Side-chain replacements in a minibinder against a Neisseria DUF4878 protein

The target was a DUF4878 domain-containing protein from Neisseria.

Target sequence: MRILSKSLSTLAVMMLVACSGHSPEDTAKDFTQKSYEGDAEAVIAMIHFPDQEKNKPGVEDMLNGKVKAAVSQQKAYADEYGGIDEISADPAVISGENNDAAQVEVHIRFKQGETKDDNVRLIKTDDGWKVRL

Starting binder sequence: QPPPRDPDNPENRETFRRLVREYAEANPDSPLGRVYAEAFPDDPDADSLMTLFTLLEGDDANDAAMRDLRGAYRRLFGGYVSDFVRLLLQ

The predicted pose of the binder on its target:
Amino acid sequence: MRILSKSLSTLAVMMLVACSGHSPEDTAKDFTQKSYEGDAEAVIAMIHFPDQEKNKPGVEDMLNGKVKAAVSQQKAYADEYGGIDEISADPAVISGENNDAAQVEVHIRFKQGETKDDNVRLIKTDDGWKVRL
Amino acid sequence: QPPPRDPDNPENRETFRRLVREYAEANPDSPLGRVYAEAFPDDPDADSLMTLFTLLEGDDANDAAMRDLRGAYRRLFGGYVSDFVRLLLQ
């Protein structure tokens, strides 16, 4: 059996962990980290797009441009202080009729010692927790 | 200041939904008005409008009605949004 078969078994274990473990706190930290790393593609993938947007050419291009500008500014800020050292999150405040809304306060420390607090709003979807604009 | 415990305020979201609709109907040739008509042929929910607004609000920076709408967004949601969203609204 080739290396691919071993990789599939490992992937299945990792997928089970991912399916069971991606919390709103983890999503908020990932979003914050990717934002300060300037990773527009990763950030866009975490943003919730209501399904009413299908077949709307140009909306994704506009989002891409605005997100690129925003994360570029956040990356420049982080780079001024040596990059991210640590991100932590408070327990999520869960709300909504179906416990599908969350608000997470994150705490950011940069390598040169500067700190920031931020607040991330999320909604639970079929694909897991996503960030709300 | 930390955000309120209730991160979802449906009354504010519905108020903003109405304001965006009023703007789009009054300004059908604006970037937001054209996309609104195409994106939401039925009554769109507030989350869809907030997403669309944050994507398009900067296109008409010299429009006084758009500046008023942006001001309403900040008054209604300023305590709920991340620094990322605040940068989108610059």
């Amino acid at each position: 059996m080739r290396i691919l078969s071993k990789s599939l078994s490992t992937l299945a274990v990792m997928m089970l962990v991912a399916c069971s473990g991606h919390s709103p706190e983890d999503t908020a930290k990932d979003f914050t980290q990717k934002s300060y790393e300037g990773d527009a593609e990763a950030v866009i993938a975490m943003i919730h797009f209501p399904d009413q947007e299908k077949n709307k050419p140009g909306v994704e291009d506009m989002l891409n441009g605005k997100v690129k500008a925003a994360v570029s500014q956040q990356k420049a800020y982080a780079d001024e202080y040596g990059g991210i050292d640590e991100i932590s999150a408070d327990p999520a405040v869960i709300s909504g009729e179906n416990n599908d809304a969350a608000q997470v306060e994150v705490h950011i420390r940069f390598k040169q010692g500067e700190t920031k607090d931020d607040n991330v709003r999320l909604i639970k979807t079929d694909d897991g927790w996503k960030v709300r604009l | 200041q930390p955000p309120p415990r209730d991160p979802d305020n449906p009354e504010n979201r519905e108020t903003f939904r109405r304001l965006v609709r009023e703007y789009a109907e009054a300004n059908p040739d604006s970037p937001l008005g054209r996309v609104y008509a195409e994106a939401f042929p039925d009554d769109p929910d507030a989350d869809s409008l907030m997403t669309l607004f944050t994507l398009l609000e900067g296109d008409d920076a010299n429009d006084a009605a758009m500046r008023d709408l942006r001001g309403a967004y900040r008054r209604l949601f300023g305590g709920y949004v991340s620094d990322f969203v605040r940068l989108l609204l610059q």

All structures and outcomes here came from computation, and no affinity was measured.

1. Predicted affinity for the M50N, S82I variant went down. Binder Met50 had grazed target Arg121 and Leu133, and Ser82 had shared a backbone hydrogen bond with target Asn119. The variant could not be placed reliably on the target, so neither replacement could be singled out. The starting binder remained the working design.

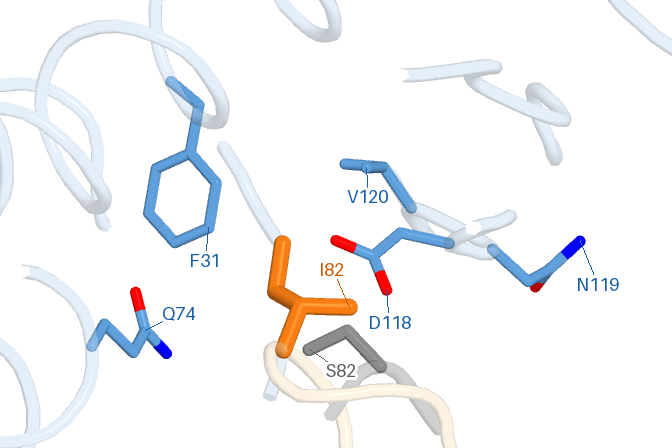
S82I near target Asp118, Asn119 and Val120, with the old side chain in gray, the new one in orange and target residues in blue. Here and below, any dashes link polar atoms that lie close in one sampled model; only those that persist from model to model count as bonds in the text.

2. For the V35T variant, the modelled affinity held steady. Valine and threonine are similar in shape, and each only brushed target Val59 from the binder's second helix. So light a contact apparently tolerated the added hydroxyl. Val35 was kept.

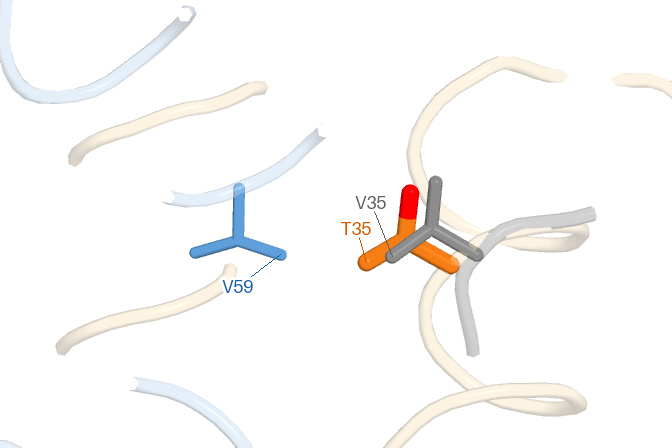
V35T beside target Val59.

3. Y80F was likely neutral for binding, relative to the working design. Both rings at this binder loop position lay at the fringe of target Gln103, Asn119 and Arg121, suggesting that the tyrosine hydroxyl contributed little in this pose. Tyr80 stayed.

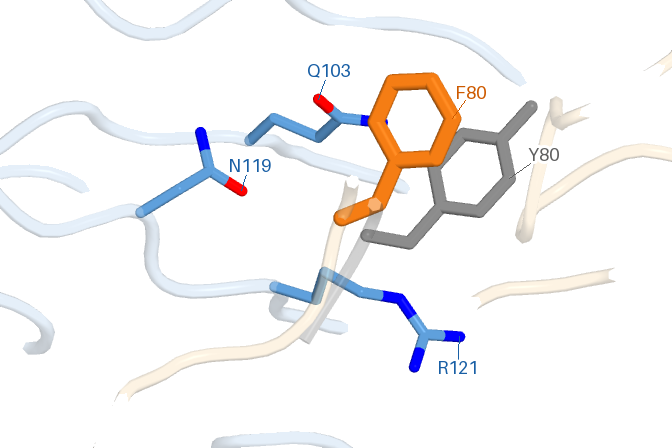
Y80F near target Gln103, Asn119 and Arg121.

4. With T54I, predicted target binding was greatly enhanced. Thr54, in the binder's third helix, had only skimmed target Lys66 and Leu133, whereas isoleucine settled against Leu133. Trading a hydroxyl for more hydrocarbon probably suited this nonpolar neighbor. Elsewhere, binder Leu55 gained contact with target Met62, Arg13 met target Arg132, and the Tyr80 backbone hydrogen-bonded to target Arg121. This variant became the working design.

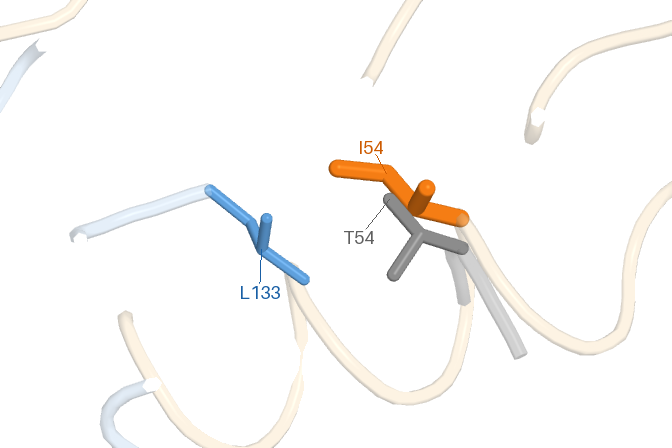
T54I beside target Leu133.

5. Introducing D59V into the binder left its computed affinity about unchanged. Asp59, also in the third helix, had formed a salt bridge with target Lys66, while valine found no lasting partner. The lysine instead hydrogen-bonded to the backbones of binder Ile54 and Leu88, which may have offset the loss. Asp59 was retained.

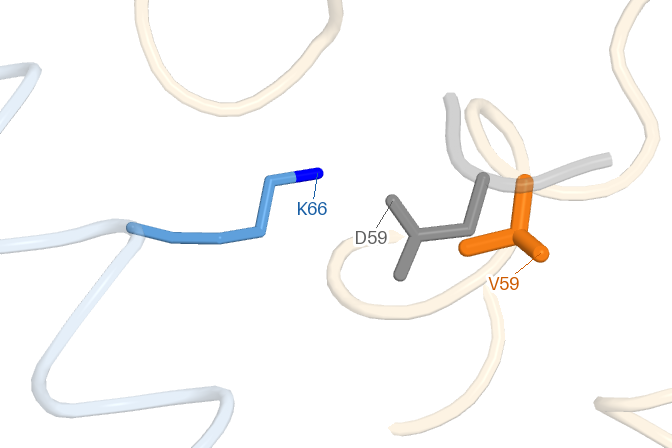
D59V near target Lys66.

6. D83S in the binder weakened predicted binding. Asp83, in the fifth helix, had made a salt bridge with target Lys116 while lying close to the like-charged target Asp118. Serine removed that repulsion and hydrogen-bonded to Asp118, but gave up the bridge. Binder Arg13, Ala39 and Tyr80 lost contacts too. In this pose the losses seemingly outweighed the relief, and the replacement was dropped.

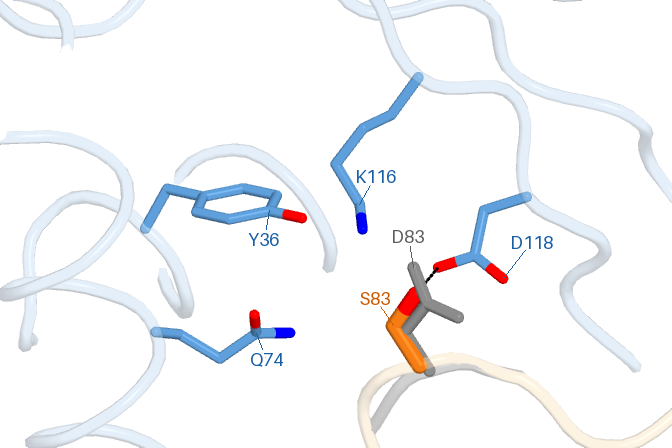
D83S with target Lys116 and Asp118.

7. Predicted affinity for the L55Y variant fell. Binder Leu55 had nestled against Met62, Leu63 and Lys66 on a target helix, its backbone hydrogen-bonding to the lysine. Tyrosine kept Leu63 and reached target Phe49, but left Met62 and Lys66, and the salt bridge from binder Asp59 disappeared. The long, flat ring probably fitted this surface less well, so Leu55 stayed.

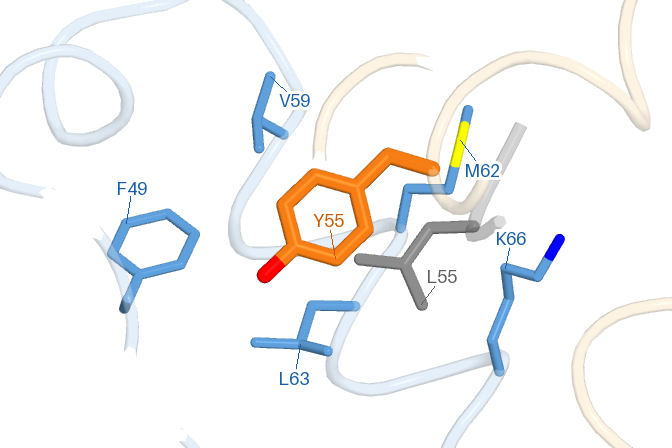
L55Y among target Phe49, Met62, Leu63 and Lys66.

8. For the R13W, L55Y variant, the expected affinity declined. Arg13, in the binder's first helix, had rested against target Arg132 despite their like charges and hydrogen-bonded to the backbone of target Leu133. Tryptophan held no stable contact. Tyr55 now touched target Val59, Leu63 and Leu133, but again lost Met62 and Lys66. Since L55Y alone had already fared worse, the effect of Trp13 was unclear. Neither was kept.

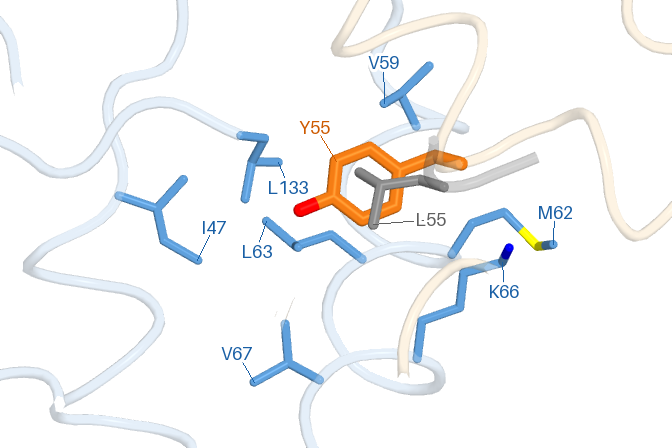
L55Y among target Val59, Met62, Leu63, Lys66 and Leu133.

9. L55A with F84R was likely detrimental to binding, relative to the working design. Phe84, in the binder's fifth helix, had filled a hydrophobic pocket lined by target Phe31, Val43, Ile47, Val67, Ala70, Val71 and Leu133. Arginine lay against only target Phe31 and Gln74, while the short Ala55 side chain reached only target Leu63. A charged group is poorly suited to such a pocket, but either loss of packing could have caused the decline. Both replacements were discarded.

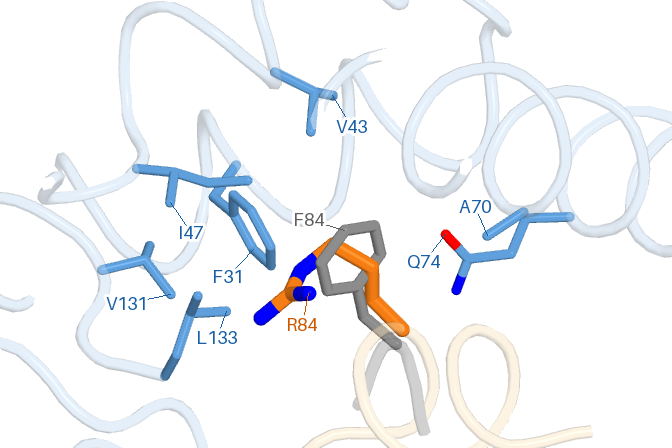
F84R with target Phe31, Val43, Ile47, Ala70, Gln74 and Leu133.

10. With L88W, modelled target binding was sharply diminished. Leu88, near the end of the binder's fifth helix, had leaned on target Lys66 and Leu133. Tryptophan kept both and added target Val67 and Ala70, yet binder Leu55 lost target Met62, and Arg13 and Ala39 also lost contacts. The bulky indole may have gained local surface at the expense of the overall fit. Leu88 remained.

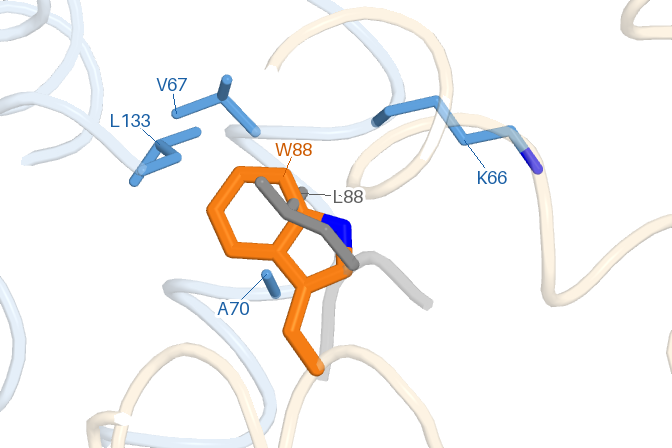
L88W against target Lys66, Val67, Ala70 and Leu133.

11. Introducing S82V and L87F into the binder greatly decreased its predicted affinity. Ser82 had lightly touched target Asp118 and Asn119, and Leu87 had lain along target Ala70, Gln73 and Gln74. No dependable arrangement of the complex emerged. As in design 1, a beta-branched residue had replaced Ser82, which hinted that this loop disfavored branching, although a second replacement was present both times. The working design stood.

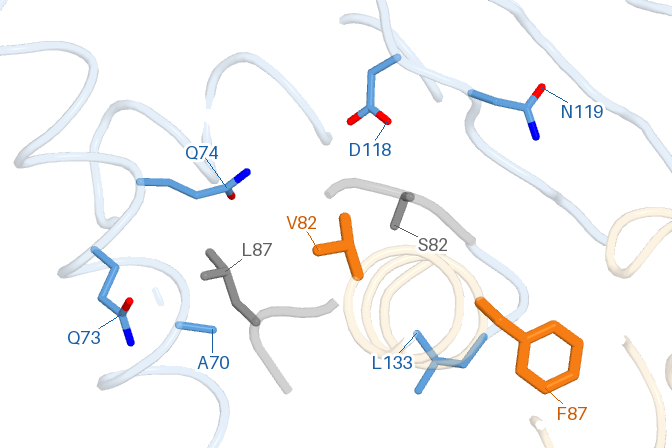
L87F and S82V laid onto the earlier design's pose, near target Ala70, Gln73, Gln74, Asp118 and Asn119.

12. S48L with D83P in the binder strengthened computed binding, and the binder shifted on the target. Ser48, in the third helix, had sat against target Pro50, whereas leucine reached the hydrophobic target residues Val59 and Leu133. Pro83 left target Lys116 and Asp118 to rest on target Asn119 and Arg121. Proline often suits the start of a helix and may have steadied this one. In the new pose, binder Asp45 met target Pro50, Leu52 met target Val59, and Tyr80 hydrogen-bonded to target Arg121. This design alone could not divide the credit, and both replacements entered the working design.

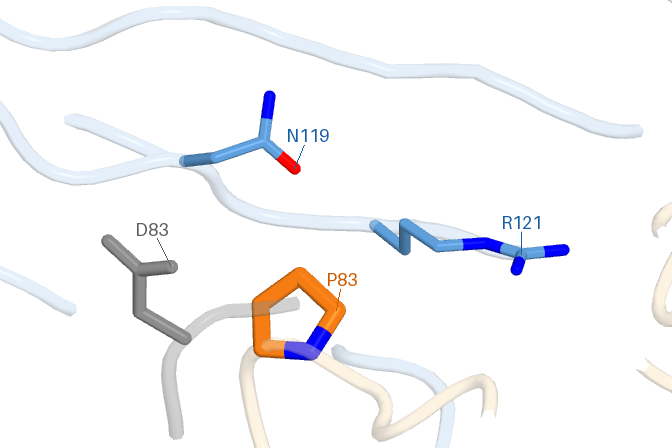
D83P near target Asn119 and Arg121, with the old binder laid onto the new pose.

13. Predicted affinity for the P83D variant went down. Restoring aspartate recovered the salt bridge with target Lys116, along with the like-charge approach to target Asp118, in place of proline's contacts with target Asn119 and Arg121. The pose moved, separating binder Leu48 from target Leu133 and breaking the hydrogen bond from binder Tyr80 to Arg121. This reversal showed that proline mattered with Leu48 present, probably by supporting the new pose. Pro83 was kept.

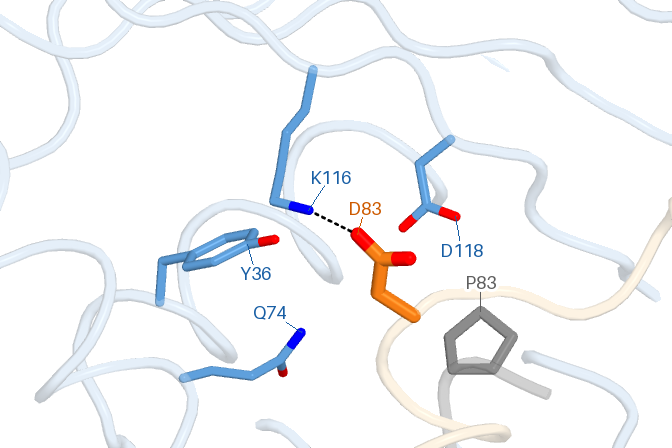
P83D near target Lys116 and Asp118, with the old binder laid onto the new pose.

14. For the R70F, P83D variant, the modelled affinity declined steeply. Asp83 returned to target Lys116 and Asp118, the pose shifted, and binder Leu55 lost target Lys66. Position 70, in the binder's fourth helix, had no persistent target contact as either arginine or phenylalanine. The fall exceeded that of P83D alone, suggesting an added cost from Phe70 that its contacts did not explain. Neither replacement was adopted.

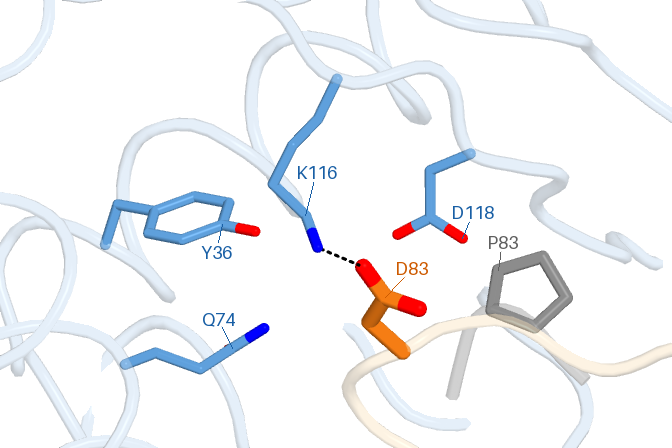
P83D beside target Lys116 and Asp118, with the old binder overlaid on the new pose.

15. D59Q was likely detrimental to binding, relative to the working design. Binder Asp59 no longer had a regular partner in this pose, and glutamine merely grazed target Met62. The binder nevertheless moved, losing the contacts of Asp45, Leu48 and Tyr80 with target Pro50, Leu133 and Arg121, respectively. Valine had been tolerated here in the earlier pose, so a simple need for negative charge seemed doubtful, and the local contacts gave no clear cause. Asp59 stayed.

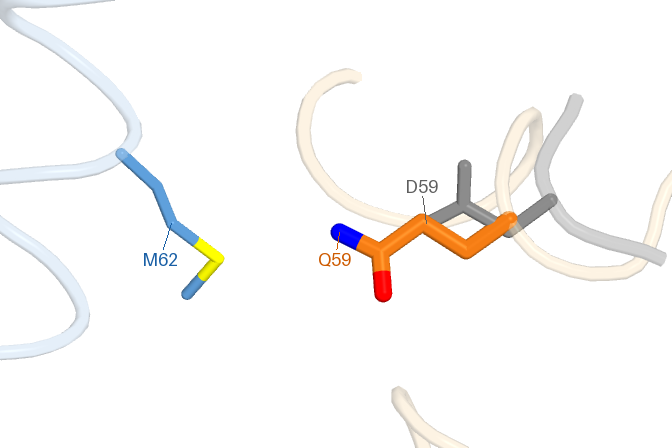
D59Q near target Met62, with the old binder laid onto the new pose.

16. With P7F, predicted target binding was greatly diminished. Pro7, in the binder's N-terminal loop, had only brushed target Arg121, and phenylalanine pressed against it more fully. However, the pose shifted, binder Tyr80 lost its hydrogen bond to that arginine, and Pro83 and Leu48 lost target Asn119 and Leu133, respectively. The ring may have competed for Arg121, or the loop may have needed proline's rigidity. Pro7 was retained.

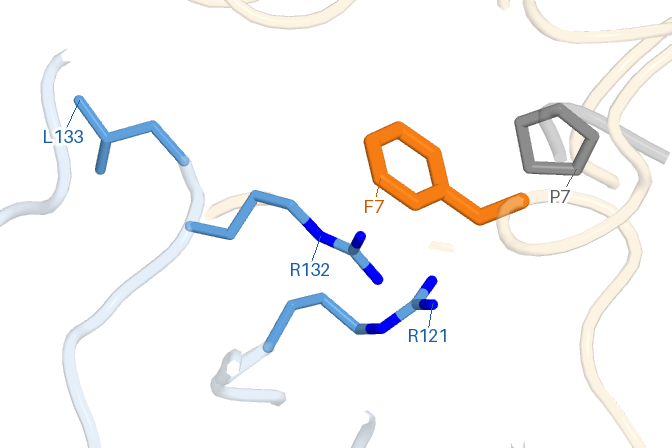
P7F with target Arg121, Arg132 and Leu133.

17. Introducing P2L and D59Q into the binder markedly decreased its expected affinity. Neither proline nor leucine at position 2, near the binder's N-terminus, engaged the target consistently. Gln59 again skimmed target Met62, and the pose moved with the same losses at binder Asp45, Leu48 and Tyr80. The result was poorer than for D59Q alone, implicating Leu2 for reasons the contacts did not reveal. Both were set aside.

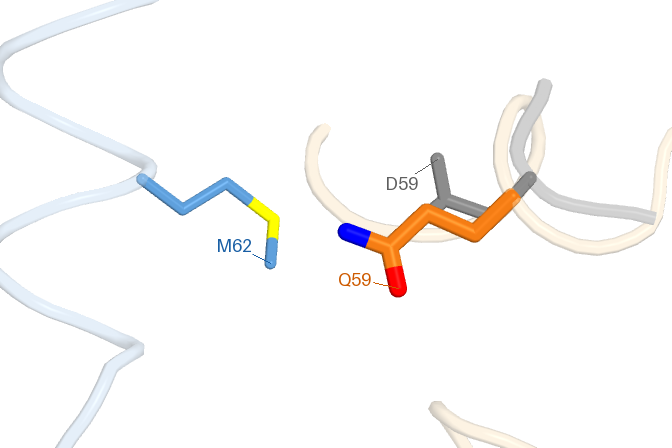
D59Q beside target Met62, with the old binder overlaid on the new pose.

18. R13K with D45I in the binder strongly weakened predicted binding. Arg13 had lain close to the like-charged target Arg132, and Asp45, in the loop before the third helix, had rested on target Pro50. Lysine kept the positive charge, while isoleucine made a polar loop position hydrophobic. The variant's placement was too uncertain to interpret, leaving the responsible replacement unknown. The working design was unchanged.

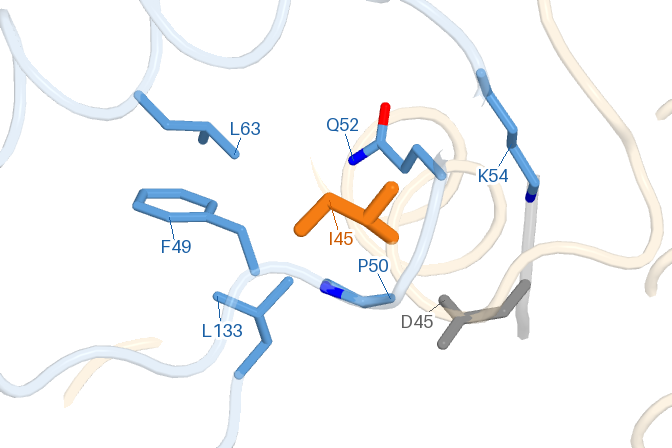
D45I laid onto the earlier design's pose, near target Phe49, Pro50, Gln52 and Lys54.

The best binder overall was design 12, carrying S48L, T54I and D83P. Its predicted binding was far better than that of the start, and its interface was modelled with confidence.

Final binder sequence: QPPPRDPDNPENRETFRRLVREYAEANPDSPLGRVYAEAFPDDPDADLLMTLFILLEGDDANDAAMRDLRGAYRRLFGGYVSPFVRLLLQ

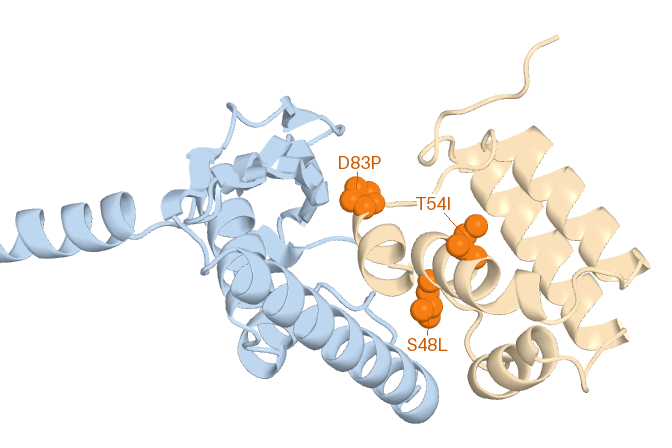
The whole final complex, with the target in pale blue, the binder in pale orange and the side chains that differ from the start as orange spheres.

The predictions favored a binder that covered the target's hydrophobic surface with well-fitting nonpolar side chains. Binder Phe84 sat against target Ile47, Val67 and Leu133, flanked by Leu87 on target Phe31, Ala70 and Gln74, and by Leu88 on target Lys66 and Val67. From the third helix, Leu48 and Leu52 covered target Val59, Leu48 also reached Leu133, and Leu55 lay against Lys66. Isoleucine was strongly preferred to threonine at binder position 54, although its direct contact with Leu133 did not persist in the final pose.

At the polar edge, the final model paired binder Asp8 with target Arg121 and Arg132, and binder Asp47 with Arg132. Binder Tyr80 hydrogen-bonded to Arg121, and Pro83 rested on target Asn119 and Arg121, outperforming an aspartate that offered a salt bridge.

The predictions disfavored large aromatic rings at binder positions 7, 55 and 88, and glutamine at 59. Paired replacements also argued, less firmly, against charge at 84, branching at 82, and hydrophobic replacements for Pro2, Asp45 or Arg70. An added local contact was a poor guide to predicted affinity when it came at the cost of contacts elsewhere.